Tuning a nanobody against ribosomal protein bL21

The target is the bacterial large ribosomal subunit protein bL21: MATYAIVKTGGKQYKVAVGDVVKVEKLESEQGEKVSLPVALVVDGATVTTDAKALAKVAVTGEVLGHTKGPKIRIHKFKNKTGYHKRQGHRQQLTVLKVTGIA

The starting nanobody, numbered sequentially rather than by an antibody scheme, is: QLQLVESGGGLVQPGGSLRLSCEASGFTIRYNIMGWYRQAPGKQRELVAYIYLYGATDYADSVKGRFTISRDNAKNTVYLQMNSLRPEDTAIYYCAKLLGFTSSGRDFYWGKGTPVTVSS

Backbone model:
């Protein structure tokens, strides 16, 4: 029986099922730590749960496998009237989670 | 290292009140479902209350209307306000952090416990 949830974290949504490894916005959690994520939707076979009160009591659990960075994004800055460019690398910080449970 | 330290237990007369605190360290309670369980001598550990990420709560029927779970994310602390205490509330009270699920139910990391005795 296929069960999945849509979780919300860091202003984004992720479709997850037990056993998935997902990359989310960085959490204040350490490698090996077990955490819970808020849920926007649960699908269990043909049944879809959207009721906010029911969803407020659903737990999606995951284990932090580590942290990584997203693709490098160049940021241009202008300094002074001489047309000087300063390029900075920016990479979004991410947390790698293994989804361990949905109930 | 992960740690849950309960405090605020003690001896109280029937009808009295106590406020239990659970200070967490090694993790932030913000991303965690937290709860209180209790265990009386010779009995199984039983649910008292949960608090969920969105602030929703669950209570055991035996404590509804008398107990209130709350959290303060800035202090990394979970509370249990216990009012109108009865002798049957006598137990060791444990703070709990949800870790996941097993075939037998929810799996928790447990605090050390704080004893509560309600007696004349």

All structures and binding effects here are model predictions, and experiments might show something different.

Trial 1 makes the swap L99S in the binder's CDR3 loop, and it underperforms the starting design in silico. L99 rests against target K34, whose long hydrocarbon stem can partner a nonpolar side chain. Serine is short and polar, so it probably cannot supply that surface. The variant has no reliably predicted position on the target, and leucine stays.

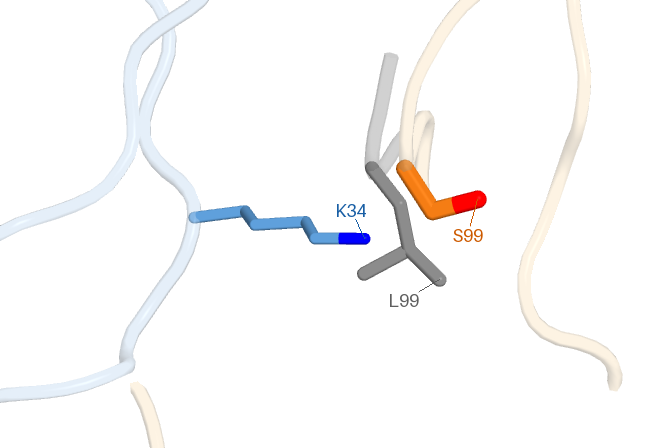
L99S is shown beside target K34, with the old side chain gray, the new one orange and the target blue. Here and below, any dashes link polar atoms that lie close in one sampled model; the text counts only contacts that most of the models share.

Trial 2 combines L99S with F108Y, also in CDR3, and underperforms the start by a wide margin. Binder F108 has no stable contact with the target, and the new complex is too uncertain to read. The contacts therefore do not explain why an added hydroxyl at position 108 deepens the loss seen with L99S alone.

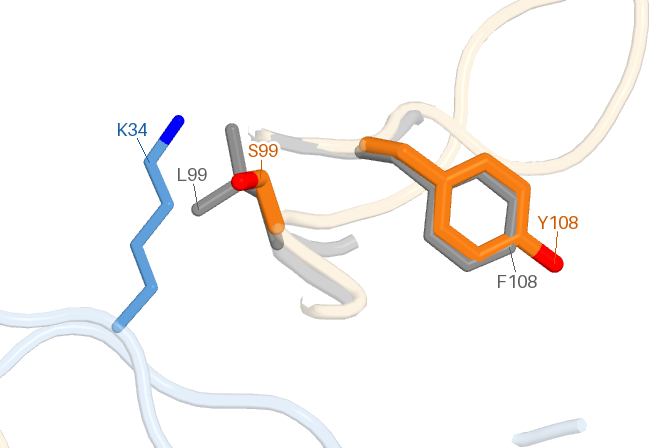
L99S/F108Y is shown with target K34.

With N32H in CDR1, trial 3 greatly underperforms the start. Binder N32 only grazes the target strand from E33 to S36, yet replacing it leaves the binding mode uncertain. A light contact need not mean spare room: the histidine ring may fit poorly where a compact amide lies along a strand.

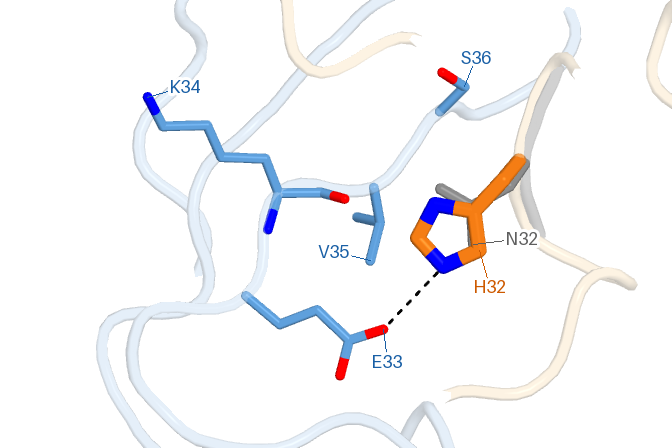
N32H is shown beside target E33, K34, V35 and S36.

Trial 4 tries L99Y, which also underperforms heavily in silico. No dependable arrangement emerges to show whether tyrosine can replace leucine against target K34. Since both a small polar residue and a large aromatic one lose ground, the position seems to prefer leucine's intermediate size and aliphatic shape.

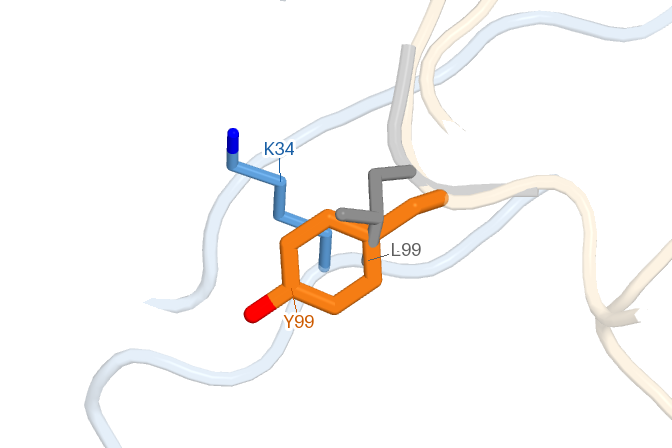
L99Y is shown next to target K34.

In trial 5, the CDR1 pair T28S/N32H underperforms the start by a large margin. Binder T28 only brushes target E28 and E33, and the variant cannot be placed with confidence. N32H is already damaging alone, so all that can be said of T28S is that removing a methyl group brings no rescue.

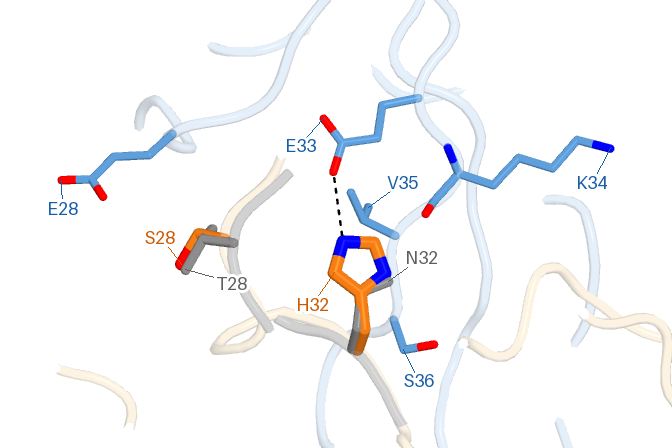
T28S/N32H is shown with target E28 and the strand from E33 to S36.

Trial 6 introduces A56E/F101Y, in CDR2 and CDR3, and underperforms in silico. Binder E56 lies against target A56 and K57, as the alanine did. Binder F101 covers target A59, T61, G101 and A103, whereas tyrosine keeps only T61 and A103 and adds a hydrogen bond to the A103 backbone. Binder I33 also loses its packing with target S36. The new bond may not repay the lost packing, but the effects of the two swaps cannot be separated.

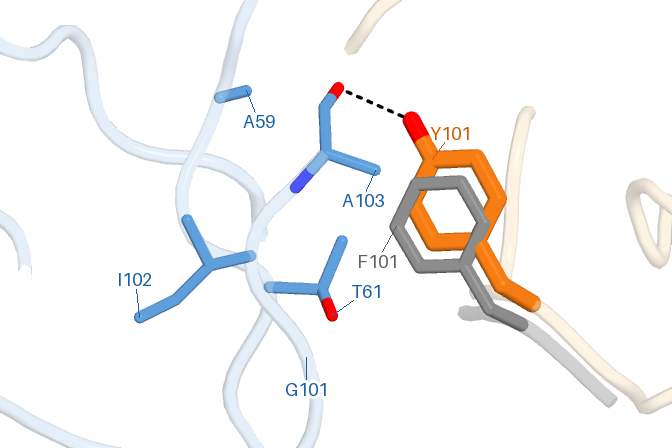
F101Y is shown among target A59, T61, G101, I102 and A103.

Y31F/L53Y, in CDR1 and CDR2, sharply underperforms the start in trial 7. Binder Y31 leans on target L27 and E28 and forms a backbone-to-backbone hydrogen bond with S36, while binder L53 nestles against target S36, L37 and P38. Phenylalanine could in principle keep the backbone bond, so the missing hydroxyl or the extra bulk at 53 is a likelier cause. The predicted complex is too doubtful to decide between them.

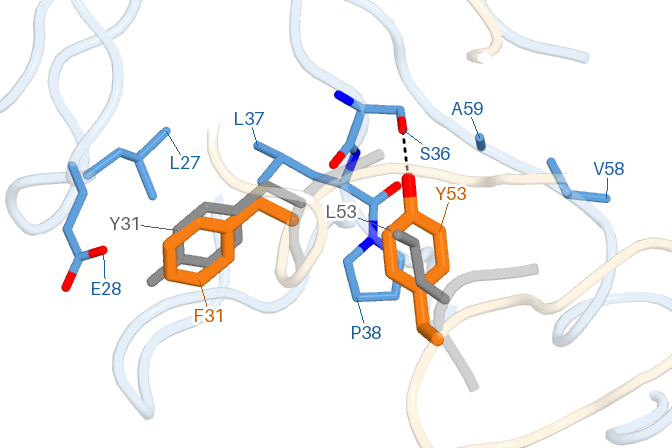
Y31F/L53Y is shown with target residues including L27, E28, S36, L37 and P38.

Trial 8 changes CDR1 with F27K/N32L and underperforms severely, leaving the start as the best design so far. Binder F27 lies against target E33, where a positive lysine would seem chemically reasonable. Leucine at 32, however, removes a polar amide beside the target strand. That may be the costly swap, though neither is tested alone and the variant's placement is unresolved.

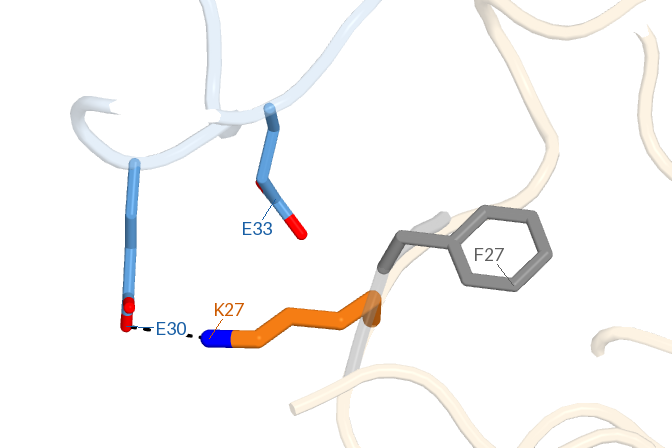
F27K is shown near target E30 and E33.

Trial 9 makes the CDR2 swap Y54L, which outperforms the start in silico and is carried forward. Leucine sits against target P38 just as tyrosine did. Elsewhere, binder I33 eases away from target S36 and A59, and binder F101 loses its packing with A59. A compact nonpolar side chain may suit the proline ring better, but no new contact accounts for the gain.

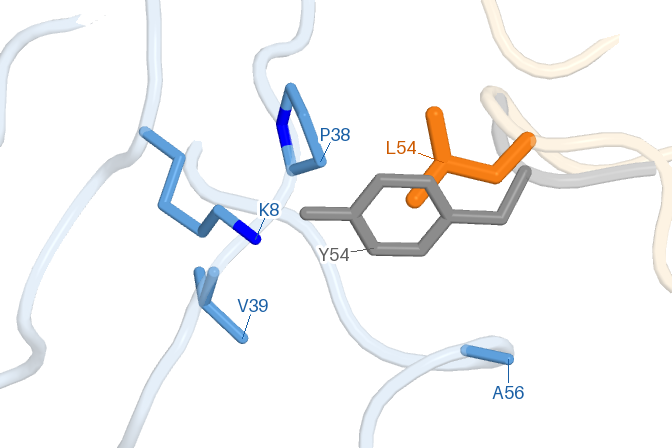
Y54L is shown with target K8, P38, V39 and A56.

Trial 10 adds T28Y/T57D and performs on a par with the best design so far. In CDR1, Y28 now rests on target E28, and in CDR2, D57 hydrogen bonds through its backbone to target K57. Both threonines made only glancing contact, so the interface gains interactions without a predicted benefit. Neither swap is kept.

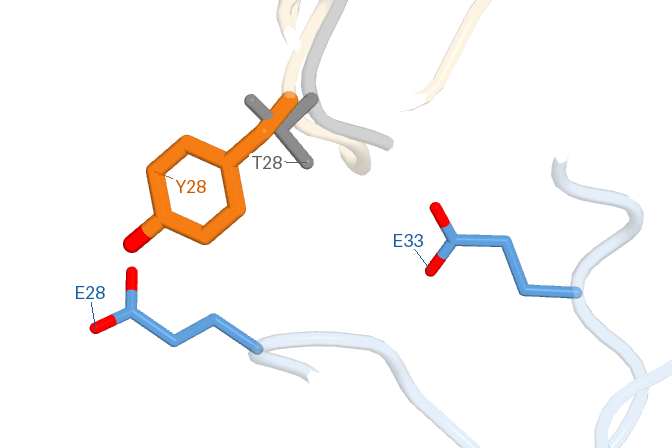
T28Y is shown beside target E28 and E33.

In trial 11, L53S underperforms the best design so far by a wide margin. The swap removes the branched side chain that fits against target S36, L37 and P38, and no trustworthy binding mode remains. Because it is made alone, this swap is good evidence that nonpolar bulk at position 53 supports the modelled interface.

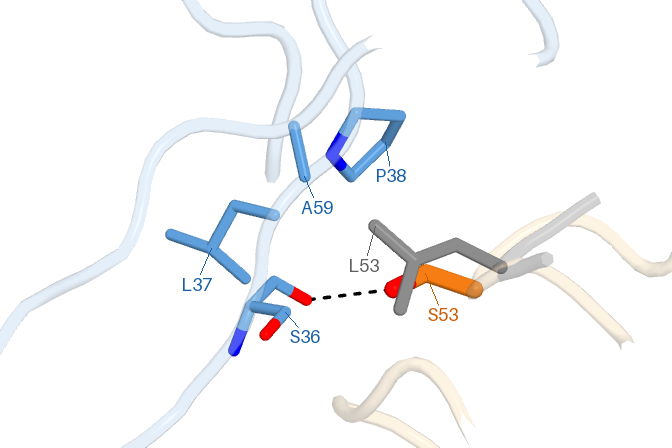
L53S is shown with target S36, L37, P38 and A59.

Trial 12, I33F/L53Y, likewise greatly underperforms in silico. Binder I33 in CDR1 skims target S36 and A59, and L53 also meets S36, so two new rings could crowd the same stretch. The uncertain structure cannot confirm this. Still, every design that replaces L53, whether with something smaller or larger, has fared badly.

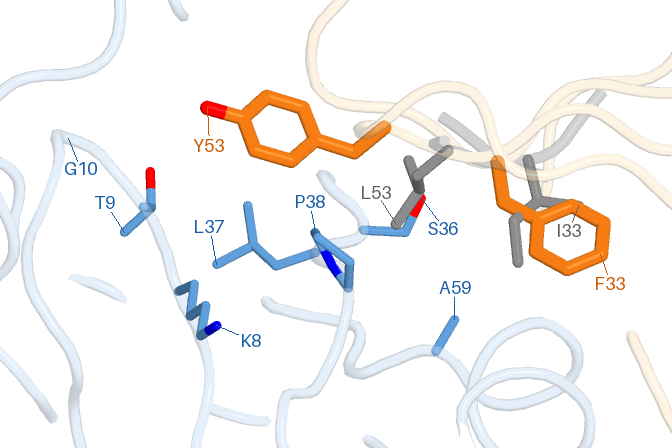
I33F/L53Y is shown with target K8 to G10, S36 to P38, and A59.

T57Q leaves performance essentially unchanged in trial 13 and is not adopted. Glutamine, like threonine, makes only marginal contact with target K57. Together with the aspartate in trial 10, this suggests that binder position 57 accepts varied polar side chains because they contribute little to the interface.

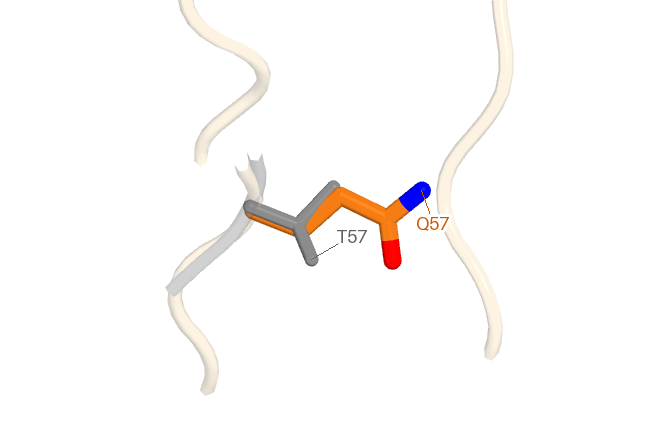
T57Q is shown with no target residue near enough to be drawn.

Trial 14 makes the swap F101S and underperforms the best design so far. The phenyl ring spans target T61 and A103, while serine scarcely reaches A103. Over in CDR2, binder A56 also loses its contacts with target A56 and K57, which suggests that the CDR3 ring helps set how the whole nanobody sits.

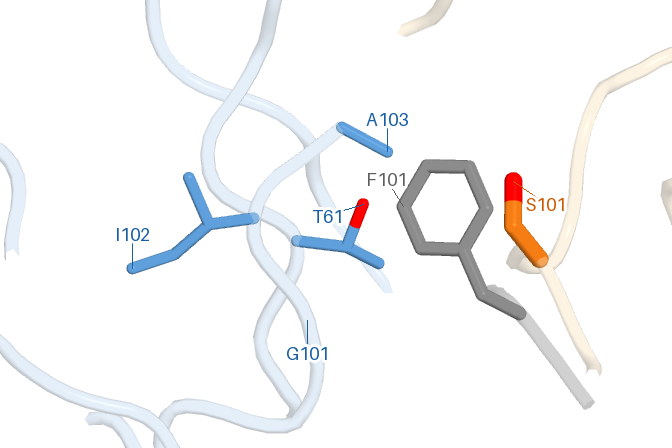
F101S is shown with target T61, G101, I102 and A103.

The CDR3 swap L98E underperforms in silico in trial 15. Leucine lightly touches target S36 and T61, but glutamate finds no lasting partner. Binder T28 gains hydrogen bonds to target E28 and E33, while binder A56 leaves target A56 and K57, and binder K97 loses its bond to the target K34 backbone. An unpaired charge is costly to shield from water, and the interface may shift to avoid burying it.

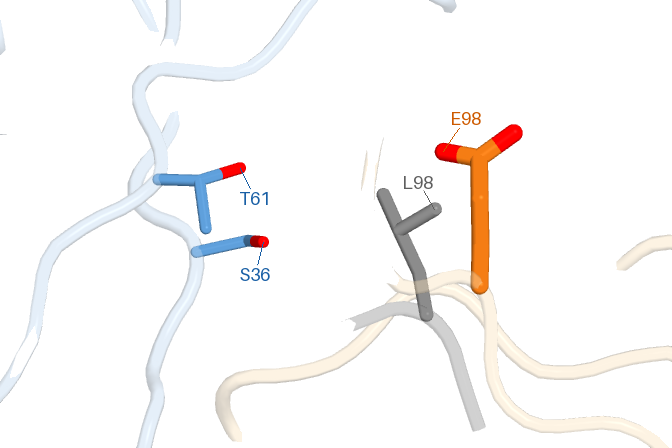
L98E is shown near target S36 and T61.

Trial 16 brings together N32H/A56E and underperforms by a large margin. Binder H32 hydrogen bonds to target E33 and presses on V35, and binder E56 adds a salt bridge to target K53 while keeping the alanine's contacts. CDR3 loosens, however: K97 and L99 lose their holds on target K34, and F101 loses target T61. Attractive local contacts can evidently come at a greater cost in another loop.

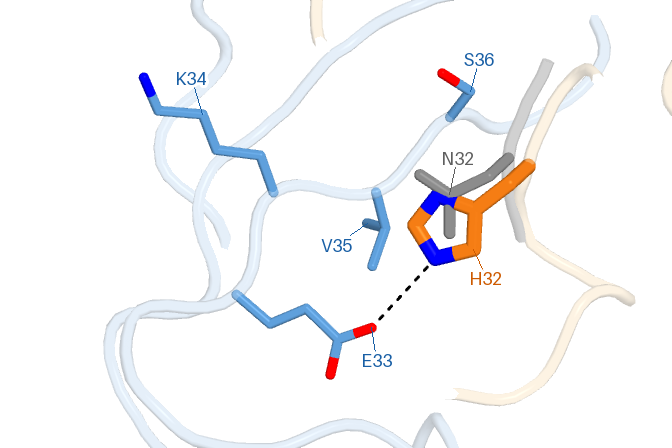
N32H is shown along target E33, K34, V35 and S36.

With F101R, trial 17 underperforms the best design so far, which still carries only Y54L. Arginine reaches target A103 but not T61. Binder T28 gains hydrogen bonds to target E33 and binder Y31 meets target S29, yet binder A56 and D58 lose packing against the target helix around K57. As with serine, removing the ring at 101 seems to unsettle CDR2.

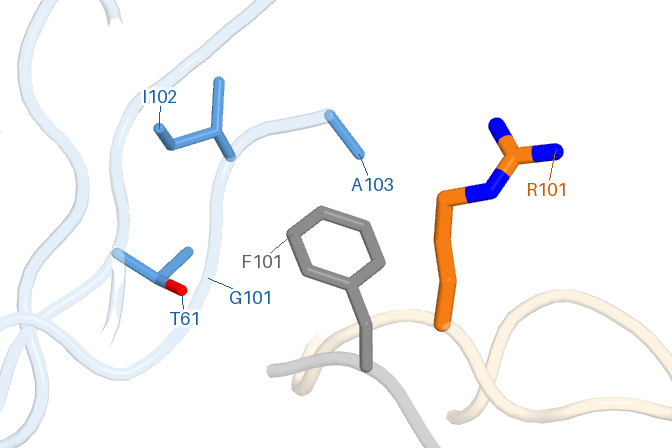
F101R is shown with target T61, G101, I102 and A103.

Trial 18 makes F27R/F101Y and far outperforms the best design so far in silico, so both swaps are kept. Binder R27 still lies against target E33 and now forms salt bridges with both E30 and E33. Binder Y101 keeps target A103 but gives up T61, and binder N32 replaces K97 in hydrogen bonding to the target K34 backbone. Matching a positive side chain to two glutamates is the most plausible source of the gain, although neither swap is tested alone.

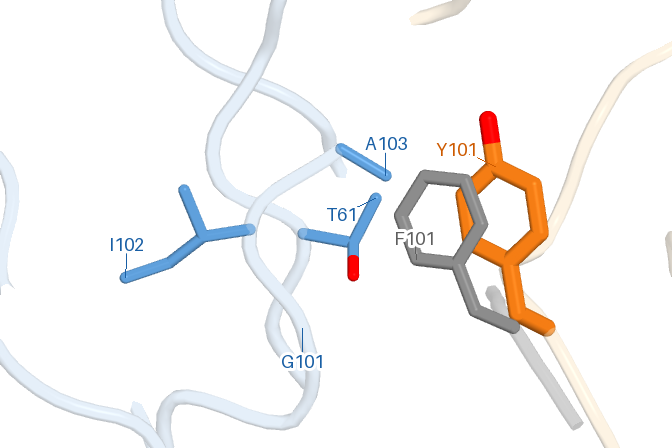
F101Y is shown with target T61, G101, I102 and A103.

Trial 19 applies Y52H/A56V to CDR2 of this new design, underperforms it, and is discarded. Binder H52 still meets target K57, and binder V56 still meets target A56 and K57, so the contacts do not explain the loss. Histidine may offer the lysine less surface than tyrosine does, or branched valine may fit the helix less comfortably than alanine.

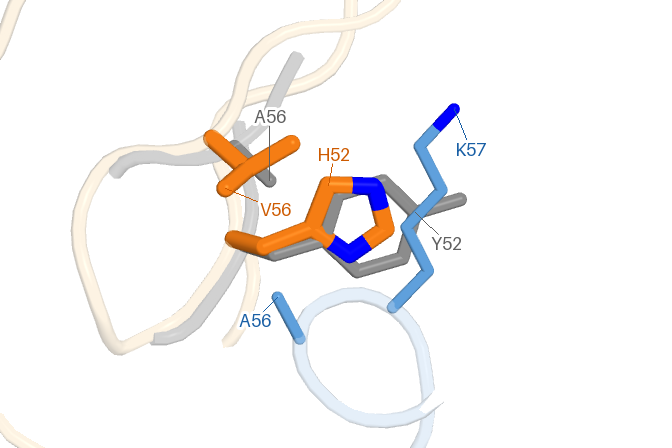
Y52H/A56V is shown beside target A56 and K57.

The best design overall carries F27R/Y54L/F101Y, has a confidently predicted interface, and far outperforms the start in silico: QLQLVESGGGLVQPGGSLRLSCEASGRTIRYNIMGWYRQAPGKQRELVAYIYLLGATDYADSVKGRFTISRDNAKNTVYLQMNSLRPEDTAIYYCAKLLGYTSSGRDFYWGKGTPVTVSS

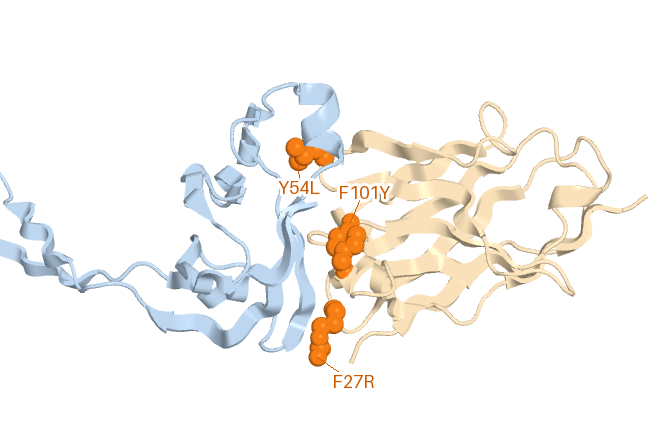
The final complex is shown with the target pale blue, the binder pale orange and the side chains of F27R/Y54L/F101Y as orange spheres.

The predictions favor a binder that follows the target from E33 to P38 and grips the surface on either side. In CDR1, this means arginine at 27 facing target E30 and E33, and a compact asparagine at 32 bonding to the target K34 backbone. Between them, binder Y31 lies against target L27, E28, S29 and V35 and hydrogen bonds to the backbones of E28 and S36. Leucines supply nonpolar contact, with binder L53 on target S36 to P38, L54 on P38 and L99 on K34.

At the target helix, the favored design surrounds K57 with binder Y52, a small A56, a backbone hydrogen bond from T57 and a salt bridge from D58. The side chain at binder position 57 can vary, while position 101 does best with an aromatic ring against target A103. The predictions disfavor histidine at 32, serine or tyrosine at 99, serine at 53, glutamate at 98, and serine or arginine at 101. Larger residues at 53 and 56 also look unfavorable, though they are tested only alongside other swaps. Above all, the predictions favor new contacts that leave the other loops seated on the target.